Researcher: The target is a bacterial DUF4145 domain-containing protein: MELHEVYASLEKDLLNQSEIELVLLKGHLILEQAINQHLLRYIDHEKNLDSLSLMFAKKVDLLNALEGSKPNVWQEYTPYIKRINKIRNKLAHQLNFDDYHDELKSWACDVIGYTPKTLNSHTTYRNTVAKAFCFLVGFLLGVCEARKEAAGI

The starting nanobody, numbered sequentially like the target, is: QVQLVESGGGLVQAGDSLRLSCAASGRTYGIFASAWFRQAPGKEREFVAAILGRRGRTYYADSVRGRFTISKDNAKNTVNLRMNSLKSEDTAIYYCAAGNTDDDYYRSQPNKYQYWGQGTQVTVSS

Co-folded model of the target and the binder:
């Protein structure tokens, strides 16, 4: 999947979702695609990346090892990426995880850097979560583009 | 596509204060660095201030440190420059700039900012 296709997925597949669970699950998938784009700066082909069978968390650890020593703020965003992965895993694997809404709201507000006044309304809650995913995906893709330009590729 | 629109420029007297605002619209979720540059007639564009990253790390040119304050409003997608104790040498066209990397090393380099506003004139009379 190319960089512009990941941006298009935000517009097509995420921002049109009205259900919170779908925003979370699709947002997490698109976030993984943005991480994959970064890892493909180091790995020649997508099939080679896929053959490693890395879980999301391991992809994040690998990318942090490759990028975390560079003079940037990558390490500032890694905790938020790991937090949303934990929330998604709890939802996917724990039938009794009924309080994910509070964790998800808290995560989204921490990512976007403010708390909307009407956060408890369904529309504002959904929009805040989607915006948080857009921020993280936008960060990953923006750094990926800048690093490709610096390398001449 | 991202568009940046500056506002708040004008004619003021030395010692006055002025607030510039930069509103971003479009695909703004790829912006992680914002800066102000300025250009006086016959001179090269010079760095004024930058605000980088989600937490808003700020940097200033030596000539404005202590007098100017850069800030951002994530809810409104705006970046502001409050300019206090203005001097005649602050007269310039002020440009808002935005980029997709928040690398502190490149904060003062114009070529690291992908998006630019049209500029707003600030004139300081003595």
């Amino acid at each position: 999947m190319e960089l512009h296709e990941v941006y298009a997925s935000l517009e097509k597949d995420l921002l049109n979702q009205s259900e919170i669970e779908l925003v979370l699950l699709k947002g997490h998938l698109i976030l993984e695609q943005a991480i994959n784009q970064h890892l493909l700066r180091y790995i020649d082909h997508e099939k080679n990346l896929d053959s490693l069978s890395l879980m999301f968390a391991k992809k994040v650890d690998l990318l942090n090892a490759l990028e975390g020593s560079k003079p940037n703020v990558w390490q500032e965003y890694t905790p938020y990426i790991k937090r949303i992965n934990k929330i998604r895993n709890k939802l996917a694997h724990q039938l009794n995880f009924d309080d994910y809404h509070d964790e998800l709201k808290s995560w989204a507000c921490d990512v976007i850097g403010y708390t909307p006044k009407t956060l408890n309304s369904h529309t504002t809650y959904r929009n805040t979560v989607a915006k948080a995913f857009c921020f993280l995906v936008g960060f990953l893709l923006g750094v990926c583009e800048a690093r490709k330009e610096a390398a001449g590729i | 596509q991202v568009q940046l629109v500056e506002s708040g420029g004008g004619l003021v007297q030395a010692g006055d204060s002025l607030r510039l605002s930069c509103a971003a619209s479009g695909r703004t979720y790829g912006i992680f660095a914002s800066a102000w540059f300025r250009q006086a007639p016959g001179k090269e564009r010079e760095f004024v201030a930058a605000i980088l990253g989600r937490r808003g790390r700020t940097y200033y040119a030596d000539s404005v440190r202590g007098r100017f304050t850069i800030s951002k409003d994530n809810a409104k997608n705006t970046v502001n420059l409050r300019m206090n104790s203005l001097k005649s040498e602050d007269t310039a066209i002020y440009y808002c700039a935005a980029g997709n990397t928040d690398d502190d090393y490149y904060r003062s380099q114009p070529n690291k900012y992908q998006y630019w506003g049209q500029g707003t004139q600030v004139t300081v009379s003595s």

Modeller: Every structure and outcome here comes from computational prediction, not measurement.

Researcher: Assume the binder takes Y to K at position 29 and R to Q at position 55. Is binding predicted to drop?

Modeller: Yes, sharply, so the parent sequence stays. In CDR1, Y29 rests against the target's Y7, L10 and C134 and hydrogen-bonds to E11. In CDR2, R55 contacts the target's E76. The variant has no reliable placement, and either mutation could be responsible.

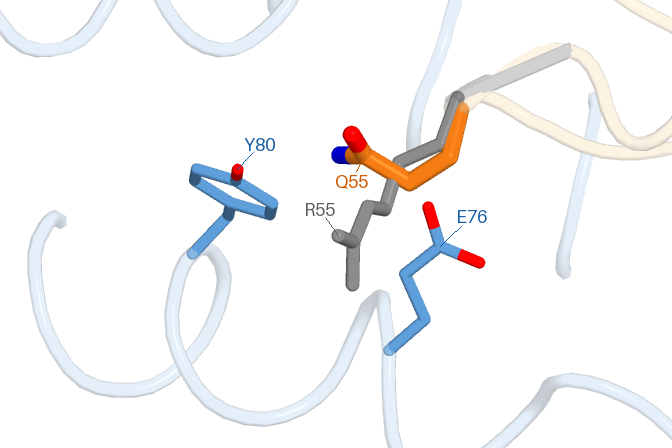
R to Q at position 55, overlaid on the parent's pose near E76 and Y80, with the old side chain gray, the new orange and target residues blue. Here and below, any dashes link polar atoms that lie close in one sampled model; the text counts only contacts that most of the models share.

Researcher: With R to P at position 54 and Y to P at position 105, would you expect a stronger or weaker binder?

Modeller: Stronger, as predicted, and this becomes the parent sequence. In CDR2, R54 hydrogen-bonds to the target's Y77, Y80 and D110. Proline gives that up and nestles against E76, Y77 and Y80, perhaps also stiffening the loop. Position 105 in CDR3 makes no lasting contact either way, while the binder's D102 gains a salt bridge to R147. Neither proline can take sole credit.

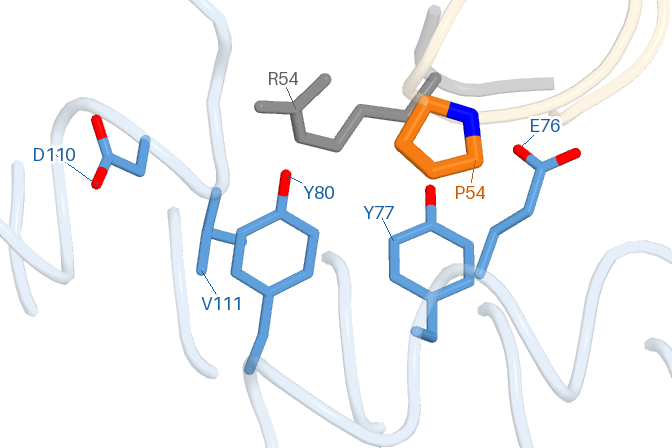
R to P at position 54, beside target E76, Y77 and Y80.

Researcher: Does D to M at position 104 leave predicted affinity intact?

Modeller: No, it drops, and the mutation is discarded. This CDR3 aspartate lies against the target's P71, whereas methionine only grazes V73. The longer side chain apparently finds no substitute for that contact.

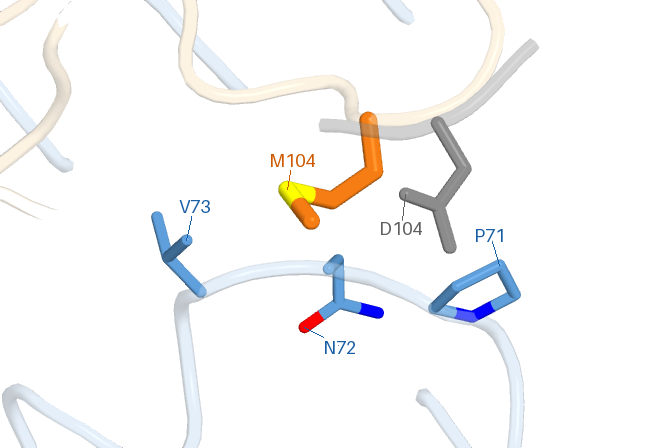
D to M at position 104, near target P71, N72 and V73.

Researcher: Tell me plainly whether G to I at position 30, with P to R at position 54, helps or harms predicted binding.

Modeller: Neither, really, so the parent stands. Isoleucine in CDR1 reaches the target's Y7, and arginine restores hydrogen bonds to Y77 and D110, but the binder's D102 loses its salt bridge. Gains and losses may cancel.

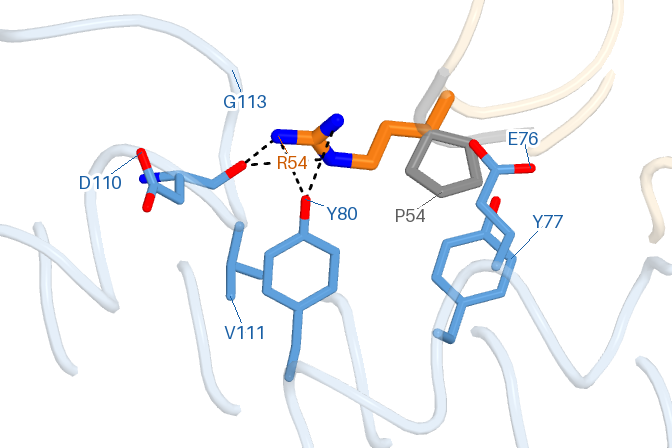
P to R at position 54, near target Y77, Y80 and D110.

Researcher: Assume G to I at position 53. Does predicted binding fall?

Modeller: Yes, and glycine stays. It only brushes the target's V73 and E76. Isoleucine adds a backbone hydrogen bond to Y77, but the binder's neighbouring P54 comes off E76 and Y80, suggesting that extra bulk disturbs CDR2.

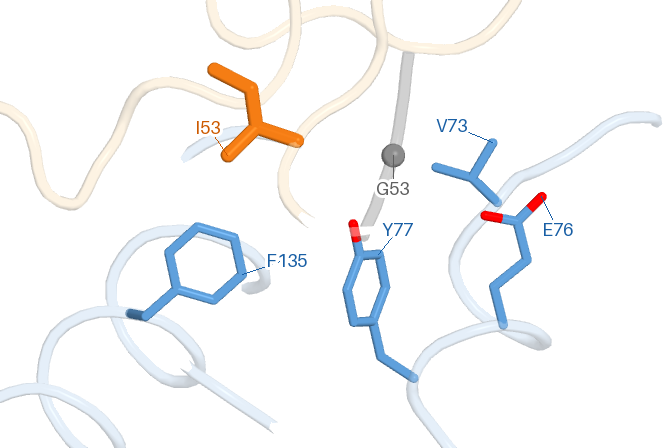
G to I at position 53, near target V73, E76 and Y77.

Researcher: Would Y to R at position 29 give a stronger or weaker binder?

Modeller: Much weaker, by prediction, so it is rejected. The parent's tyrosine covers the target's L10, C134 and F135 and hydrogen-bonds to E11. Arginine could in principle pair with E11, yet no dependable pose emerges. The hydrophobic patch probably needs the ring.

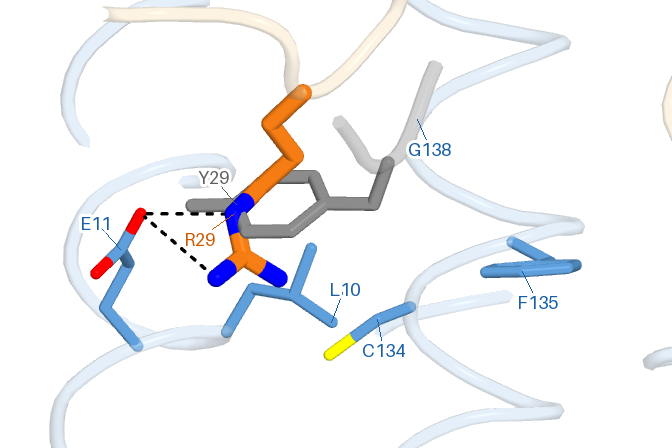
Y to R at position 29, near target L10, E11, C134 and F135.

Researcher: Does Y to H at position 29 preserve predicted affinity?

Modeller: No, it plunges, again without a trustworthy pose, and tyrosine stays. Histidine is aromatic but smaller and more polar, so it probably cannot both cover that patch and reach the target's E11.

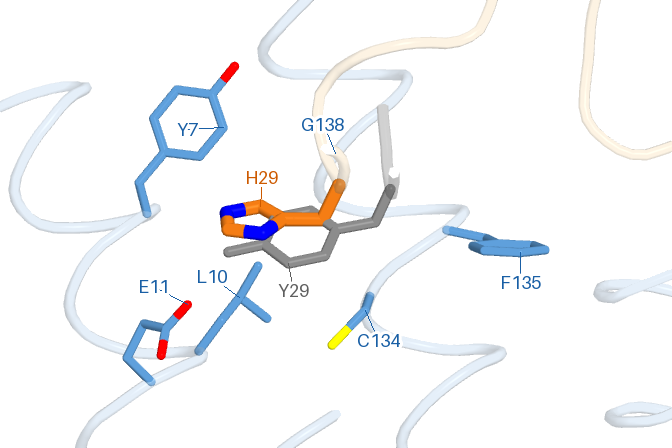
Y to H at position 29, near target L10, E11, C134 and F135.

Researcher: Do D to G at position 102 and D to H at position 103 help or harm?

Modeller: They harm predicted binding, and both are dropped. Glycine removes CDR3's salt bridge to the target's R147. Histidine at 103, where aspartate only skims P71, hydrogen-bonds to R147 instead, and the pose moves. A neutral partner may suit that arginine less than an acid.

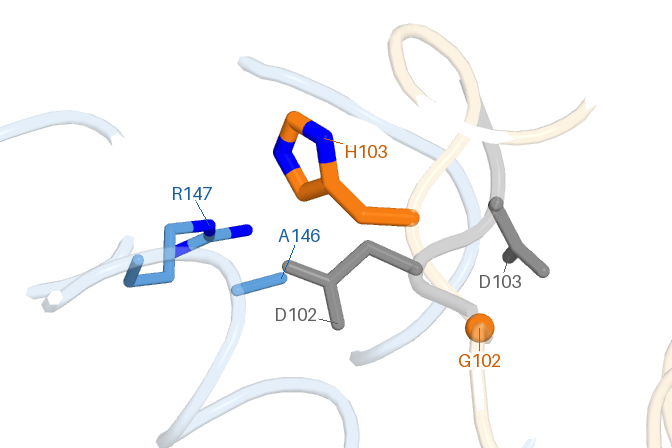
D to G at position 102 and D to H at position 103, with the old binder overlaid on the new pose near target A146 and R147.

Researcher: Suppose R to L at position 55 and R to I at position 57. Is binding expected to drop?

Modeller: Yes, steeply, so the parent is kept. Both CDR2 arginines engage the target's E76, R55 through a hydrogen bond to its backbone and R57 through a salt bridge. Hydrophobic side chains can do neither, which may explain why no convincing pose remains.

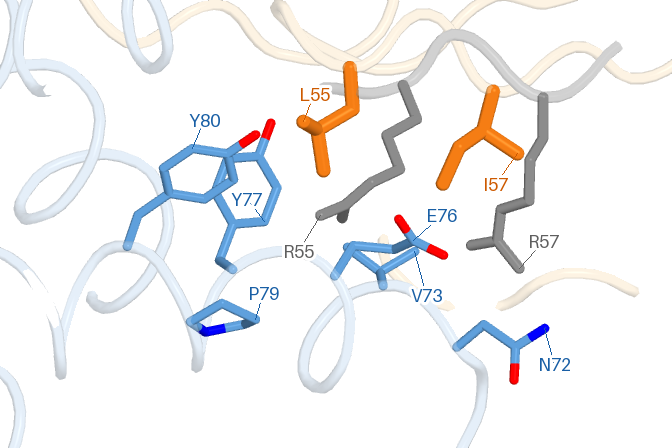
R to L at position 55 and R to I at position 57, near target V73, E76 and Y77.

Researcher: Stronger or weaker with F to H at position 32 and R to K at position 55?

Modeller: Stronger in the prediction, giving a new parent sequence. In CDR1, phenylalanine sits against the target's V73, F139 and V143. Histidine settles among Y77, F135 and F139, hydrogen-bonding to Y77 and both phenylalanine backbones. Lysine loses the hydrogen bond to E76, while the binder's D103 gains a salt bridge to R147. The polar ring plausibly drives the gain, though it is never tested alone.

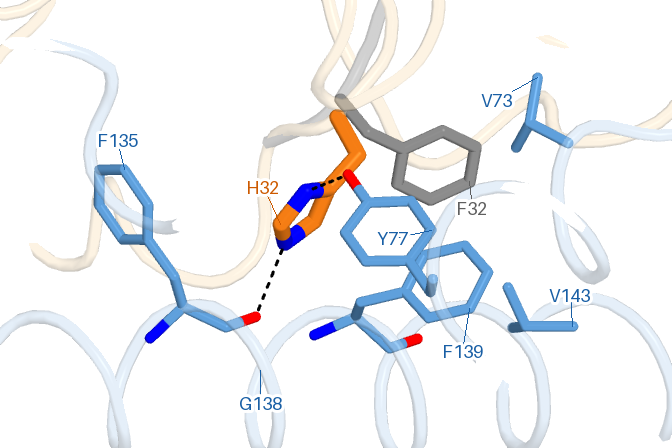
F to H at position 32, among target Y77, F135 and F139.

Researcher: Does predicted affinity survive P to R at position 54 with N to G at position 100?

Modeller: No, it falls a long way, and neither is kept. Arginine again hydrogen-bonds around the target's Y77 and D110. In CDR3, N100 contacts G142 and hydrogen-bonds to the backbone of F139, while glycine hardly reaches G142. Since R54 is tolerated in an earlier pair, I suspect the glycine.

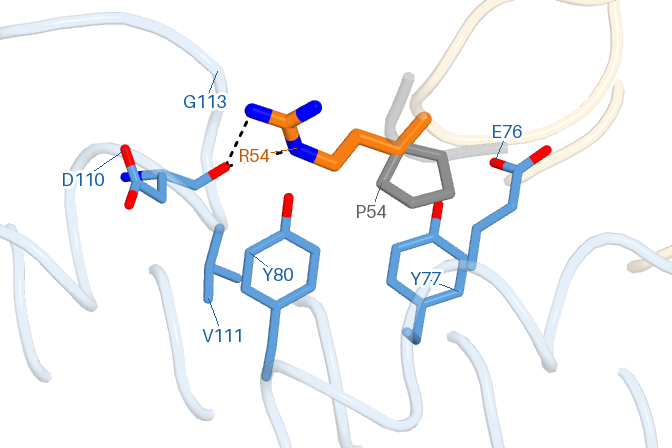
P to R at position 54, near target E76, Y77, Y80 and D110.

Researcher: Plainly, do G to L at position 53 and D to Y at position 104 help or harm?

Modeller: They harm predicted binding, so the parent stays. Leucine reaches the target's F135. Tyrosine spreads over P71, N72 and V73, but the aspartate's backbone hydrogen bond to P71 disappears. The added packing brings no net benefit.

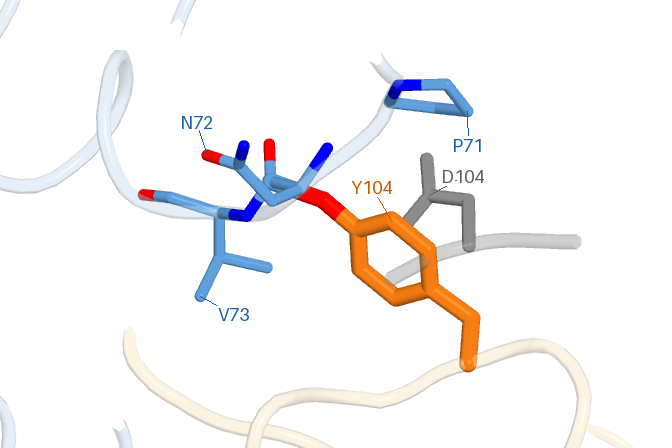
D to Y at position 104, beside target P71, N72 and V73.

Researcher: Assume N to R at position 100. Is binding predicted to drop?

Modeller: No, it is predicted to rise, and this becomes the parent sequence. Arginine gives up the hydrogen bond to the target's F139 but still lies over G142, and forms salt bridges with E145 and E149. Its length and charge seem well matched to that acidic stretch of helix.

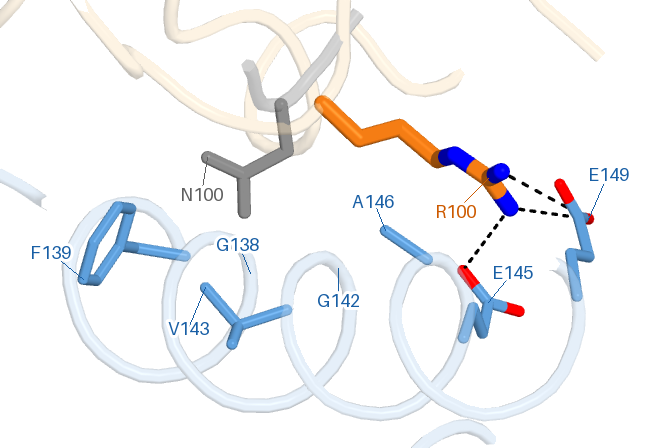
R replacing N at position 100, near target G142, E145 and E149.

Researcher: Would R to G at position 100 make it stronger or weaker?

Modeller: Far weaker, as modelled, so arginine stays. Both salt bridges vanish, and the binder's Y29, P54 and T101 each lose a contact. This side chain appears to steady the wider interface.

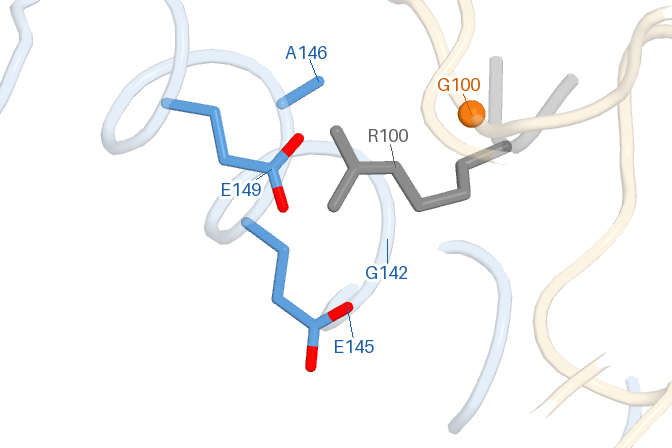
R to G at position 100, near target G142, E145 and E149.

Researcher: Do G to N at position 53 and D to S at position 104 leave predicted affinity intact?

Modeller: No, it drops heavily, and both are discarded. Asparagine reaches the target's F135, while the binder's H32 loses its packing and hydrogen bond there, as though displaced. Serine loses the aspartate's faint touch on V73.

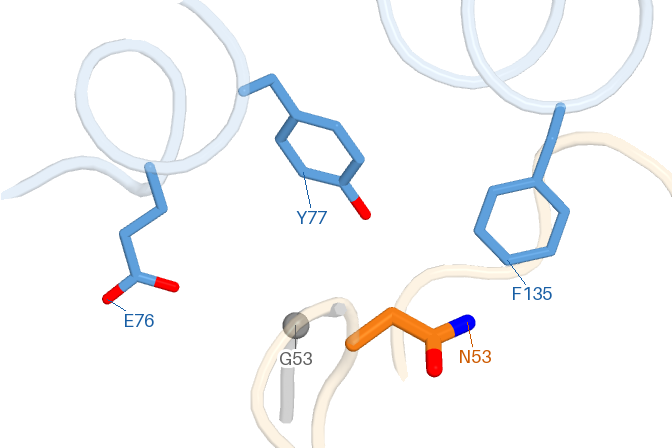
G to N at position 53, near target E76, Y77 and F135.

Researcher: Do R to K at position 27 and P to N at position 54 help or harm?

Modeller: They harm predicted binding, leaving the parent unchanged. Lysine in CDR1 keeps the salt bridge to the target's E11 but loses contact with Y7. Asparagine hydrogen-bonds to E76, Y77, Y80 and V111, yet lacks proline's packing on E76 and Y80. The lost packing may outweigh those bonds.

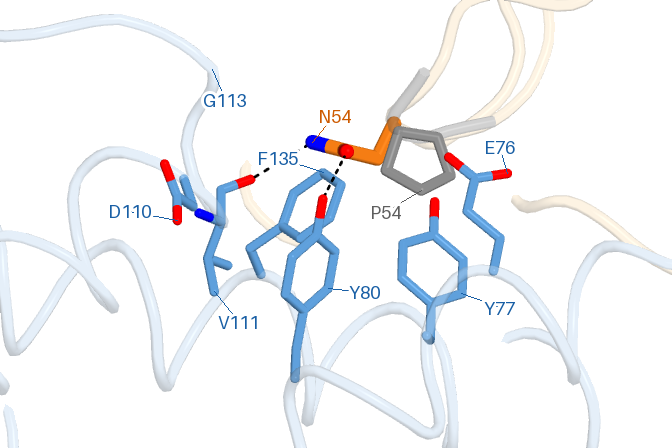
P to N at position 54, near target E76, Y77, Y80 and V111.

Researcher: Assume G to K at position 53. Does predicted binding drop?

Modeller: Yes, greatly, so glycine remains. Like glycine, lysine only grazes the target's E76 and Y77, and the binder's P54, N74 and T101 lose contacts. Every replacement tried here fares worse, suggesting that the loop needs glycine's small size or backbone freedom.

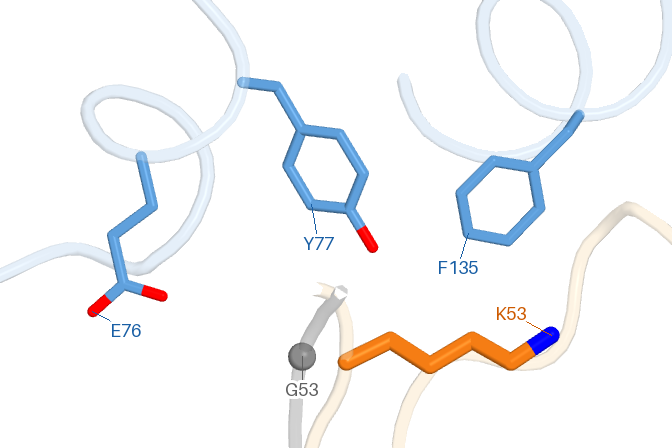
G to K at position 53, near target E76, Y77 and F135.

Researcher: Which design is best overall?

Modeller: The one carrying H32, P54, K55, R100 and P105, with a confidently modelled interface and far better predicted binding than the start: QVQLVESGGGLVQAGDSLRLSCAASGRTYGIHASAWFRQAPGKEREFVAAILGPKGRTYYADSVRGRFTISKDNAKNTVNLRMNSLKSEDTAIYYCAAGRTDDDPYRSQPNKYQYWGQGTQVTVSS

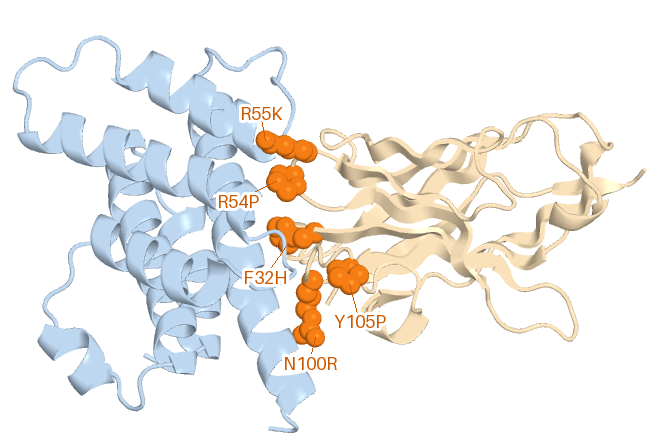
The final complex, with the target pale blue, the binder pale orange and side chains that differ from the start as orange spheres.

Researcher: What does this target want from a binder?

Modeller: The predictions favor tyrosine at binder position 29, covering the target's Y7, L10 and C134 while bonding to E11, and arginine at 100, reaching E145 and E149. With less certainty, since the evidence comes from paired mutations, they favor histidine at 32 among the target's Y77, F135 and F139, proline at 54 against Y77 and Y80, basic residues at 55 and 57 near E76, and a CDR3 aspartate facing R147. They argue against basic residues or histidine at 29, glycine at 100, bulky replacements at 104, making both 55 and 57 hydrophobic, and adding a side chain at 53.